The target is a SWIM-type domain-containing protein from Euryarchaeota.

Target sequence: MRGIWEKIEQDGALTEEFRACIERVYKDRGRKALTAVDERRVKRYLDFYVVVGHSNEYIVEEDFCTCSDFLFRGRECWHILAVRIAERTGLYESYDLWYQDVWKL

Starting minibinder, 79 residues: SRRQAEDFIIAIDYEYERSIQKAIKIVRLLVALLTKTGVLNLKEWKEFKKKLSEIEKMSDKEAKEKLKVIINYLKSLVQ

Predicted complex (target, then binder):
Amino acid sequence: MRGIWEKIEQDGALTEEFRACIERVYKDRGRKALTAVDERRVKRYLDFYVVVGHSNEYIVEEDFCTCSDFLFRGRECWHILAVRIAERTGLYESYDLWYQDVWKL
Amino acid sequence: SRRQAEDFIIAIDYEYERSIQKAIKIVRLLVALLTKTGVLNLKEWKEFKKKLSEIEKMSDKEAKEKLKVIINYLKSLVQ
Repeated sequence: MRGIWEKIEQDGALTEEFRACIERVYKDRGRKALTAVDERRVKRYLDFYVVVGHSNEYIVEEDFCTCSDFLFRGRECWHILAVRIAERTGLYESYDLWYQDVWKL
Repeated sequence: SRRQAEDFIIAIDYEYERSIQKAIKIVRLLVALLTKTGVLNLKEWKEFKKKLSEIEKMSDKEAKEKLKVIINYLKSLVQ
């Protein structure tokens, strides 16, 4: 696991090899994370990462997530994986304004 | 969201006595949640990130003392 994230960071691109590895290791969570990245649901407001879900937005900070799954189960959720992919590959929508200035939430 | 913040506080209080490093992580999440909801602004968010990173590197005794100040402040915001 550590090796793949280092390779993705070195390559700076989300290759088909990395996609297959992520799906193999993380299964459904990996698939959801890759879909979220492909659909541009990872957004960066300055250094503040937001992942758009079905009915809510979730904050991901240093491999922690504000979603209830992470709080109560303590394992890597697909939101964390999505940000980890996006951060290392640049596959996020970047905004030069603060998150609270968009919608006041 | 006030309910969410209260859930984080309960978890922080539990871990504070058991694992200061886990408590620090949950405090980071509470800071992020309060930032999402507008309770904390950009300057405050950056300041707390820096303080928590410094606390992470301290001995458990010193980290506990410093983190308690932050926990009490955040609790006052959730009220």

All structures and binding effects here come from computation, not from experiment.

The first mutant combines K25→D and L29→Y in binder helix 2, and ranks worse than the start, which remains the baseline. Originally both residues rest on target F64, and L29 also reaches target C65 and F70. The mutant has no reliably modelled pose, so its contacts are unknown, and either mutation could be responsible.

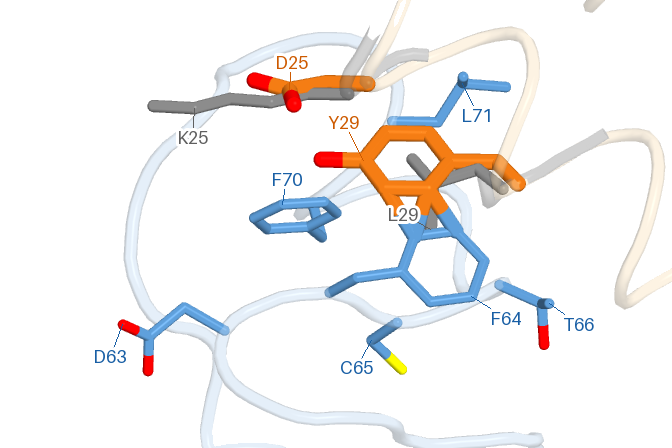
L29→Y and K25→D near target F64, C65 and F70, with old side chains gray, new ones orange and target residues blue. Only one of the repeated predictions is pictured each time, with dashes for its possible hydrogen bonds; only those that persist from model to model count as bonds in the text.

With K25→T and R28→K, predicted binding is about the same. Threonine still lies against target F64, while lysine preserves the salt bridge to target E62 and also touches F64. Binder I26 picks up target L71. These helix 2 replacements seem to do much the same jobs as the originals, and neither is kept.

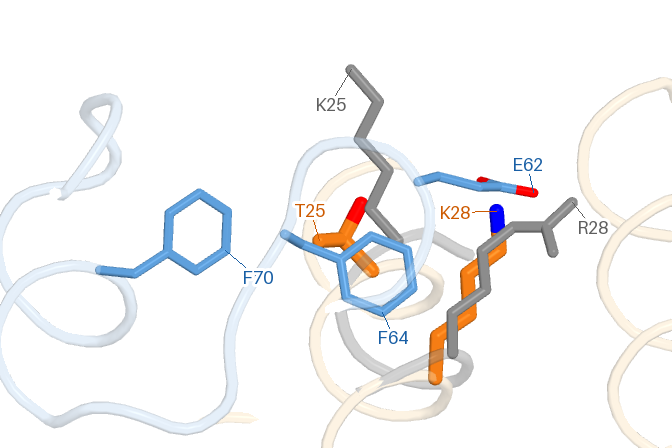
R28→K and K25→T beside target E62, F64 and F70.

I26→L in helix 2 and W45→Y in helix 3 make predicted binding far stronger, and both enter the baseline. Binder L26 meets target F64, where isoleucine had no stable partner. Binder W45 lay against target F48 and W98; the tyrosine sits on target L46 and F48 and hydrogen-bonds to D47. A smaller ring with a hydroxyl may suit this partly polar patch. The pose also shifts, bringing binder R2 and A5 onto target W103, and neither mutation can be credited alone.

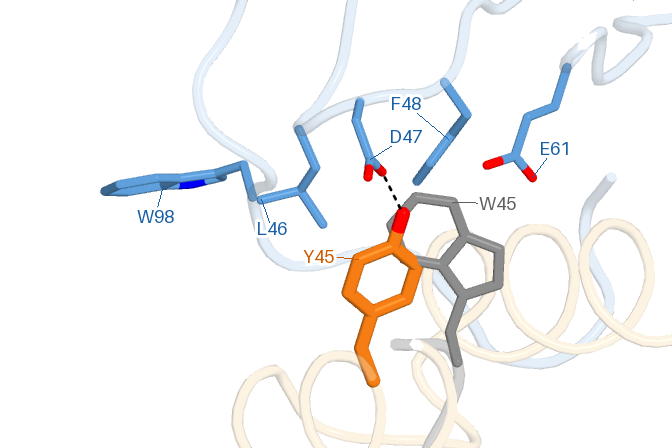
Binder W45→Y among target L46, D47, F48 and W98.

The mutant with S19→N and T37→S ranks worse. Binder loop position 19 makes no lasting contact with either side chain. In helix 2, T37 touches target W103 and L105; serine keeps W103, adding a backbone hydrogen bond, but loses L105. The missing methyl group may matter, though an effect of the loop mutation cannot be excluded.

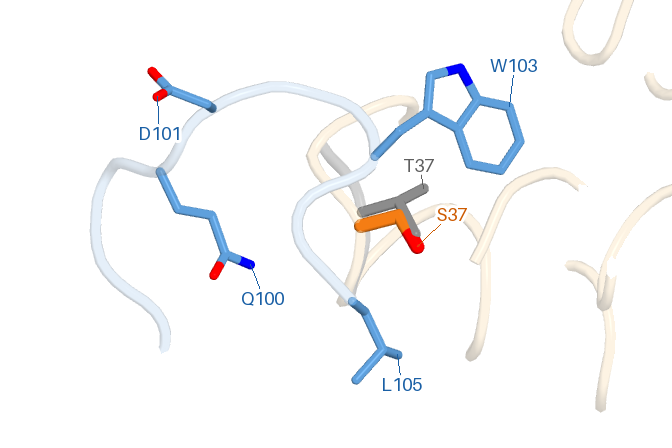
T37→S near target W103 and L105.

R2→W, in helix 1, is expected to hurt. Arginine lies against target W103, whereas tryptophan finds no consistent partner. Binder A5 and L34 also lose W103, and binder L33 loses target L105. The rigid ring apparently cannot stand in for the flexible arginine, even with a target aromatic nearby.

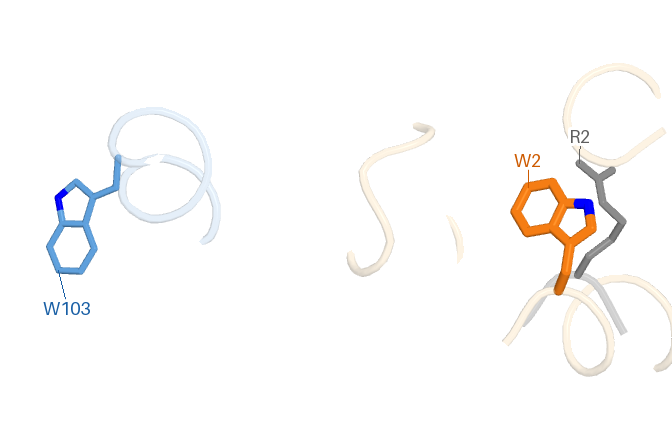
R2→W beside target W103.

Pairing L26→D with A32→L in helix 2 weakens predicted binding. Aspartate gives up the contact with target F64, as might be expected of a charged group beside a nonpolar ring. Leucine at 32 extends past target F48 to I59 and E61, but the binder shifts, and its R2 and A5 leave target W103. Lost packing, added bulk or both could be the cause.

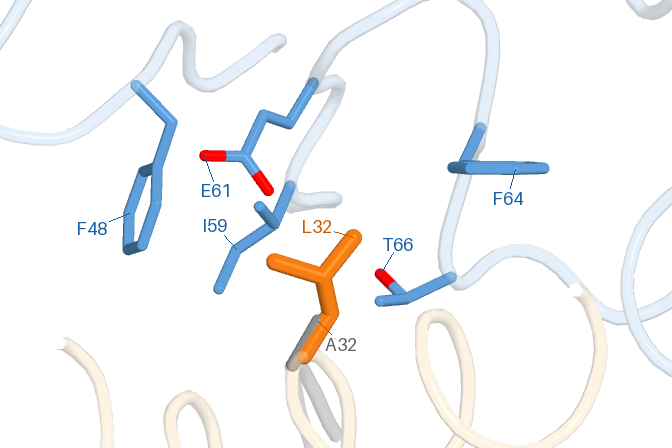
A32→L near target F48, I59 and E61, with the old binder laid onto the new pose.

K36→F together with T37→M ranks worse. Binder K36, late in helix 2, does two jobs: its chain runs along target Y45, F48, V50, I59 and L105, and its charge pairs with target E57. Phenylalanine retains most of that packing but offers E57 no polar partner. Methionine at 37 trades target W103 and L105 for a glancing contact with K104, so both mutations plausibly carry a cost.

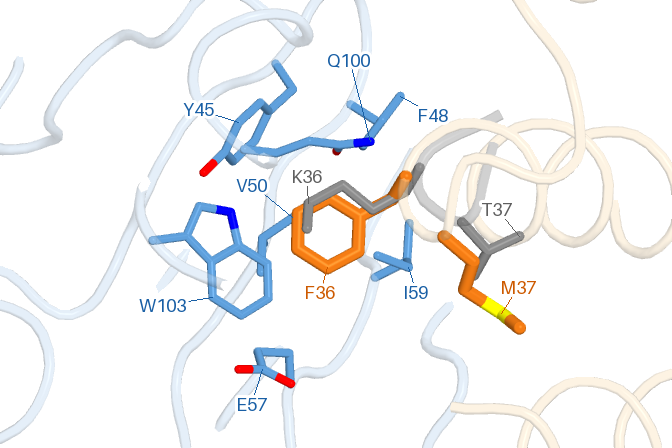
K36→F and T37→M with target Y45, F48, V50, E57, I59 and W103.

L29→K alone makes predicted binding far weaker. This helix 2 leucine is central to the interface, contacting target I59, V60, E61, F64, C65 and T66. With lysine, the binder cannot be placed with any certainty. The likely reason is the cost of burying a charge in a largely nonpolar site.

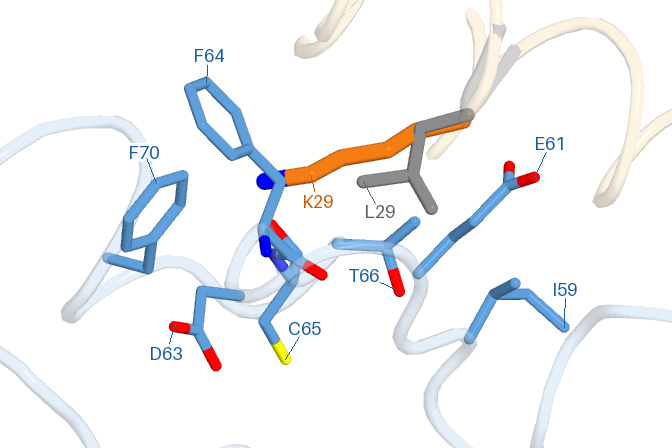
L29→K near target I59, F64, C65 and T66, with the mutant laid onto the earlier pose.

K36→V and V78→W are expected to hurt as a pair. The short valine at 36 reaches only target F48, giving up the E57 salt bridge and the rest of lysine's packing. In helix 4, tryptophan fails to keep the contact V78 made with target W103. Position 36 seems to need reach, although this mutant does not isolate it.

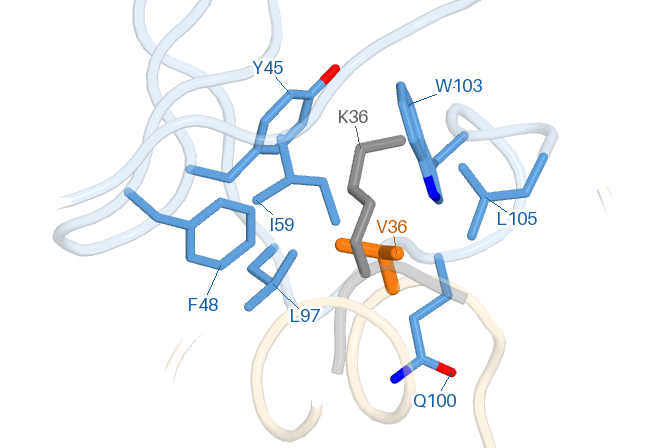
K36→V near target Y45, F48, I59 and L105.

A mutant carrying R2→M and A32→Y ranks far worse. In the baseline, binder R2 touches target W103 and the small A32 sits against target F48. No dependable pose emerges for the mutant. Tyrosine may be too large for the space between helix 2 and the target, but there are no new contacts to confirm this.

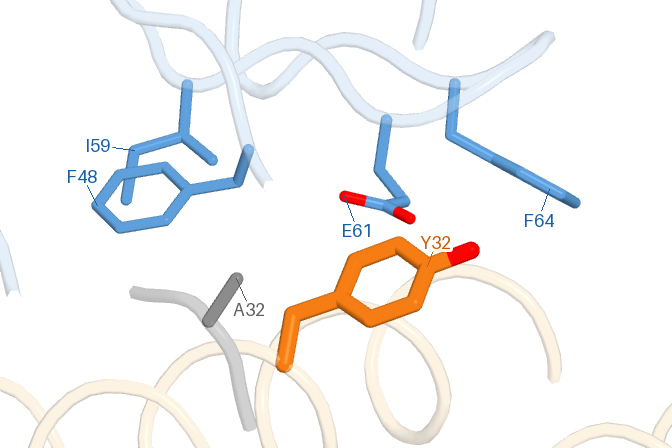
A32→Y beside target F48, I59, E61 and F64.

Predicted binding is also far weaker with D7→V and T35→V. Position 7, in helix 1, stays on target F72. Binder T35 only grazes target L46 and L97, while valine settles against target F48 and W98, with a backbone hydrogen bond to Q100. The pose moves, separating binder L29 from target I59 and binder R2 and A5 from target W103. Closer local packing may come at the expense of the overall fit.

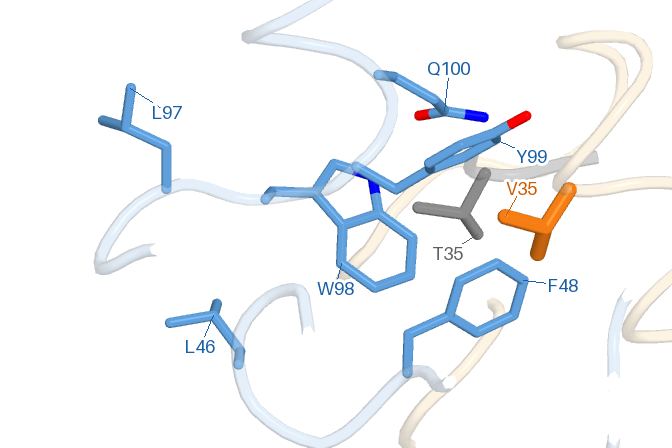
T35→V among target L46, F48, L97, W98 and Q100.

V39→Q, in the loop after helix 2, ranks worse. Valine leans on target W103, and the more polar glutamine holds no regular contact. Binder R2 and A5 lose W103 as well, which suggests that the valine supports a small cluster around that ring.

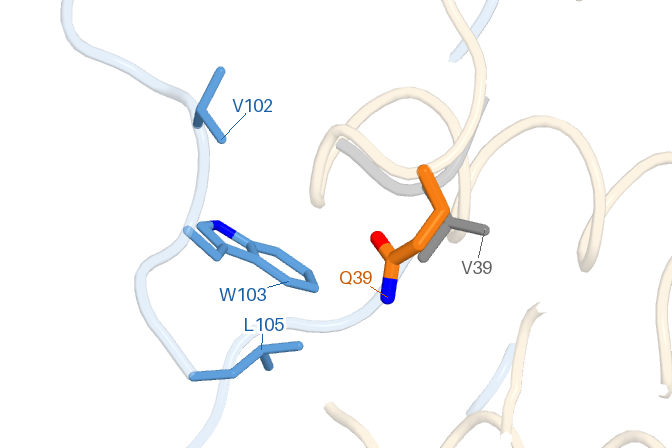
V39→Q near target V102, W103 and L105.

Combining A32→Y and T35→Y is expected to hurt greatly. The original helix 2 residues are small, with A32 against target F48 and T35 just brushing target L46 and L97. The mutant yields no trustworthy pose. Crowding is a reasonable guess, since both mutants containing Y32 fare this way, though neither tests it alone.

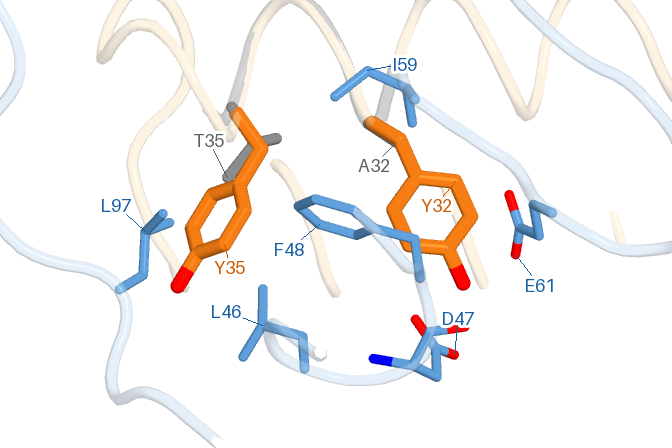
A32→Y and T35→Y near target L46, F48 and L97, with the mutant laid onto the earlier pose.

K36→Y with G38→Y ranks better and becomes the baseline. Binder Y36 keeps lysine's contacts with target Y45, F48, V50 and I59, adds L97 and hydrogen-bonds to E57. Unlike phenylalanine or valine, it provides both a broad nonpolar face and a polar tip, which may explain the gain. Loop residue Y38 has no persistent contact in this model, but its contribution cannot be separated. Binder L42 gains target W98, while R2 and A5 release target W103, so those W103 contacts appear dispensable.

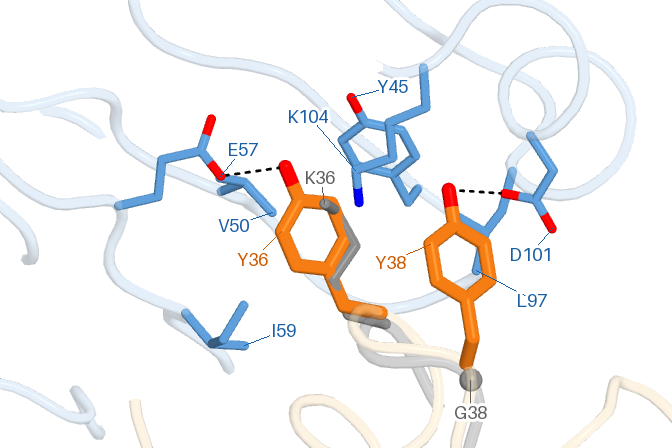
K36→Y and G38→Y with target Y45, V50, E57, I59, L97 and D101.

R28→A leaves predicted binding essentially unchanged and is not carried forward. The helix 2 arginine lies along target E61 and forms a salt bridge with E62; alanine scarcely reaches E61. The bridge seems to add little, as is common for charge pairs exposed to water.

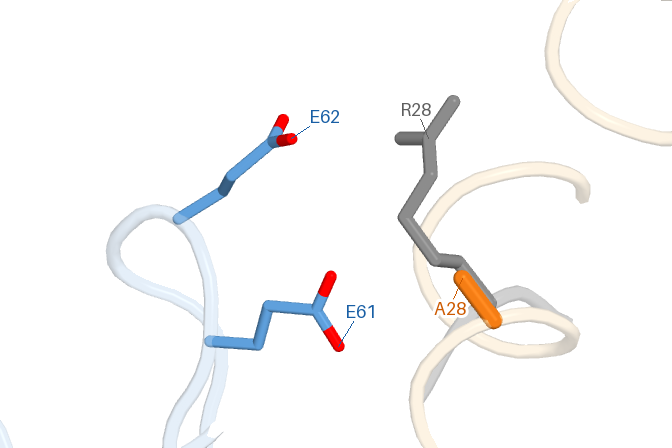
R28→A beside target E61 and E62.

With L29→E and L40→N, the design ranks far worse. Glutamate still contacts target I59, F64, C65 and T66, but brings a negative charge into that site, close to target E61. Binder loop position 40 is marginal before and after, skimming target W98 and then L97. Given the lysine result at 29, the charge is the likelier cause.

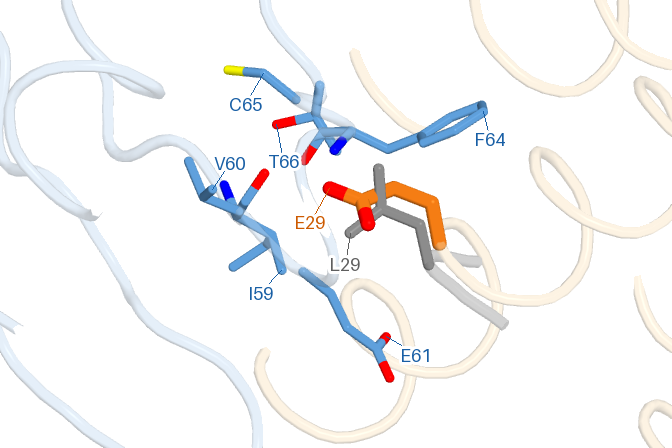
L29→E among target I59, E61, F64, C65 and T66.

T35→M weakens predicted binding. In this baseline the threonine rests on target W98, whereas methionine spreads over target D47, F48, Y99 and Q100. Meanwhile binder L29 loses target V60 and E61, and binder Y36 loses target Y45. The longer side chain appears to win its contacts by disturbing more valuable ones along helix 2.

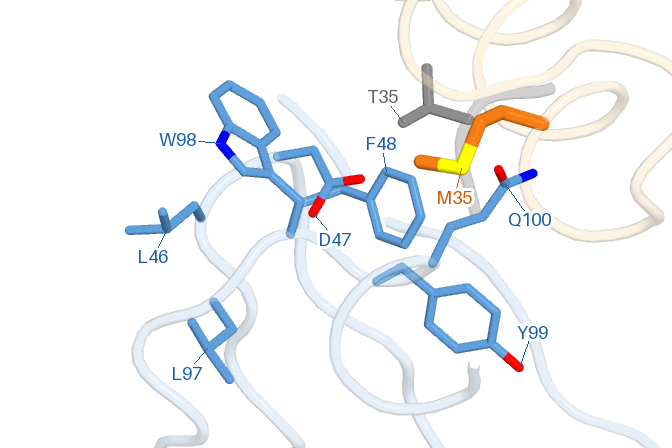
T35→M near target D47, F48, W98, Y99 and Q100.

R28→D plus Y36→R is expected to hurt badly. Aspartate replaces the salt bridge to target E62 with a like charge near E61. Arginine at 36 pairs with target E57 and keeps much of tyrosine's packing, though not with L97. Since alanine is tolerated at 28, repulsion seems a better explanation than the missing bridge, but losing the tyrosine ring may count too.

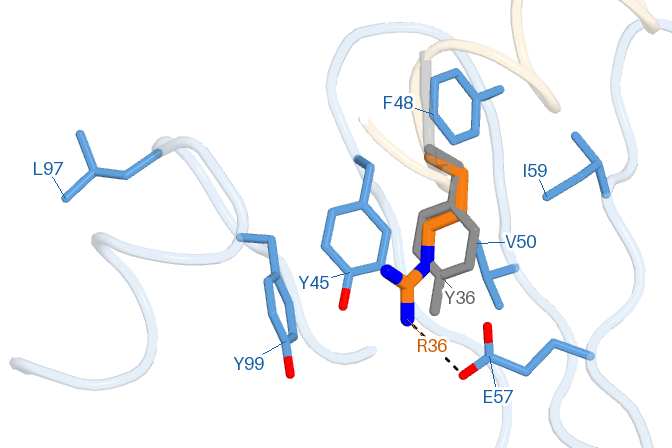
Y36→R among target Y45, F48, V50, E57, I59 and L97.

F8→V, in helix 1, gives stronger predicted binding and is kept. Valine touches the same target residues as phenylalanine, T66 and L71. Elsewhere, binder Q4, I10 and K49 gain contacts with target Y58, F72 and D47 respectively, while binder L29 loses target E61. The smaller side chain may let helix 1 settle more closely against the target.

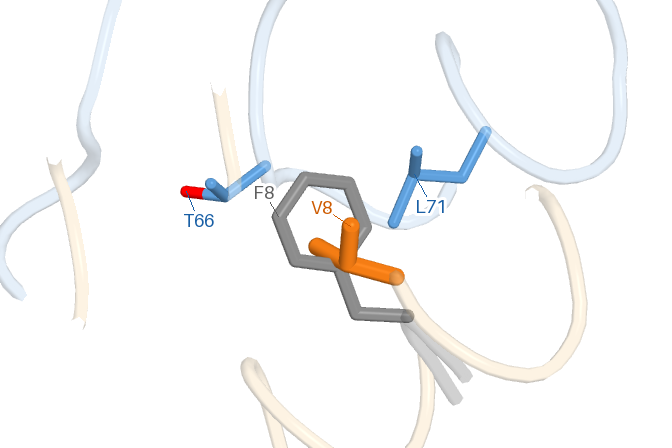
F8→V beside target T66 and L71.

The best design overall carries F8→V, I26→L, K36→Y, G38→Y and W45→Y. It ranks far better than the start, and its interface is predicted with confidence.

Final sequence: SRRQAEDVIIAIDYEYERSIQKAIKLVRLLVALLTYTYVLNLKEYKEFKKKLSEIEKMSDKEAKEKLKVIINYLKSLVQ

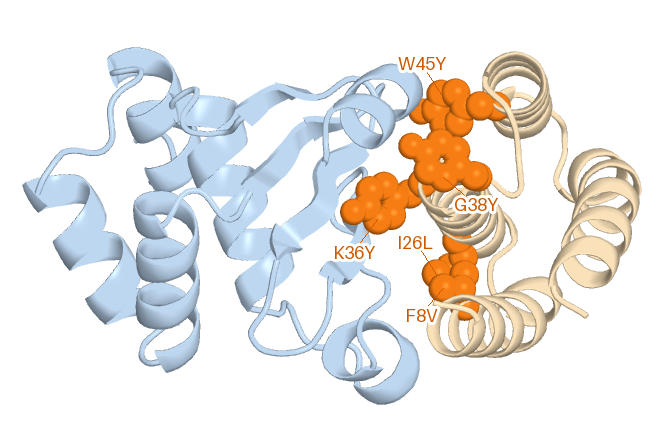
The final complex, with the target pale blue, the binder pale orange and side chains that differ from the start as orange spheres.

Against this target, the predictions favor an interface centered on binder helix 2. Position 29 needs a nonpolar side chain such as leucine for target I59, V60, F64, C65 and T66, flanked by leucine at 26 on target F64 and a small residue at 32 on target F48. Position 36 is best served by tyrosine, which covers the target's nonpolar strand residues and hydrogen-bonds to E57.

On either side, the models favor a compact valine at binder position 8 against target T66 and L71, and tyrosine at binder position 45 against target L46, F48 and the D47 backbone. In the final model, binder Y38 also contacts target L97, W98 and D101. The preferences at 26, 36, 38 and 45 rest on paired mutations.

The predictions argue against either charge at binder position 29 and, less directly, against acidic residues at 26 or 28 and bulk at 32. Threonine is preferred at 35 over the larger or less polar residues tried, and extra contacts are not expected to help when they unsettle L29 and Y36.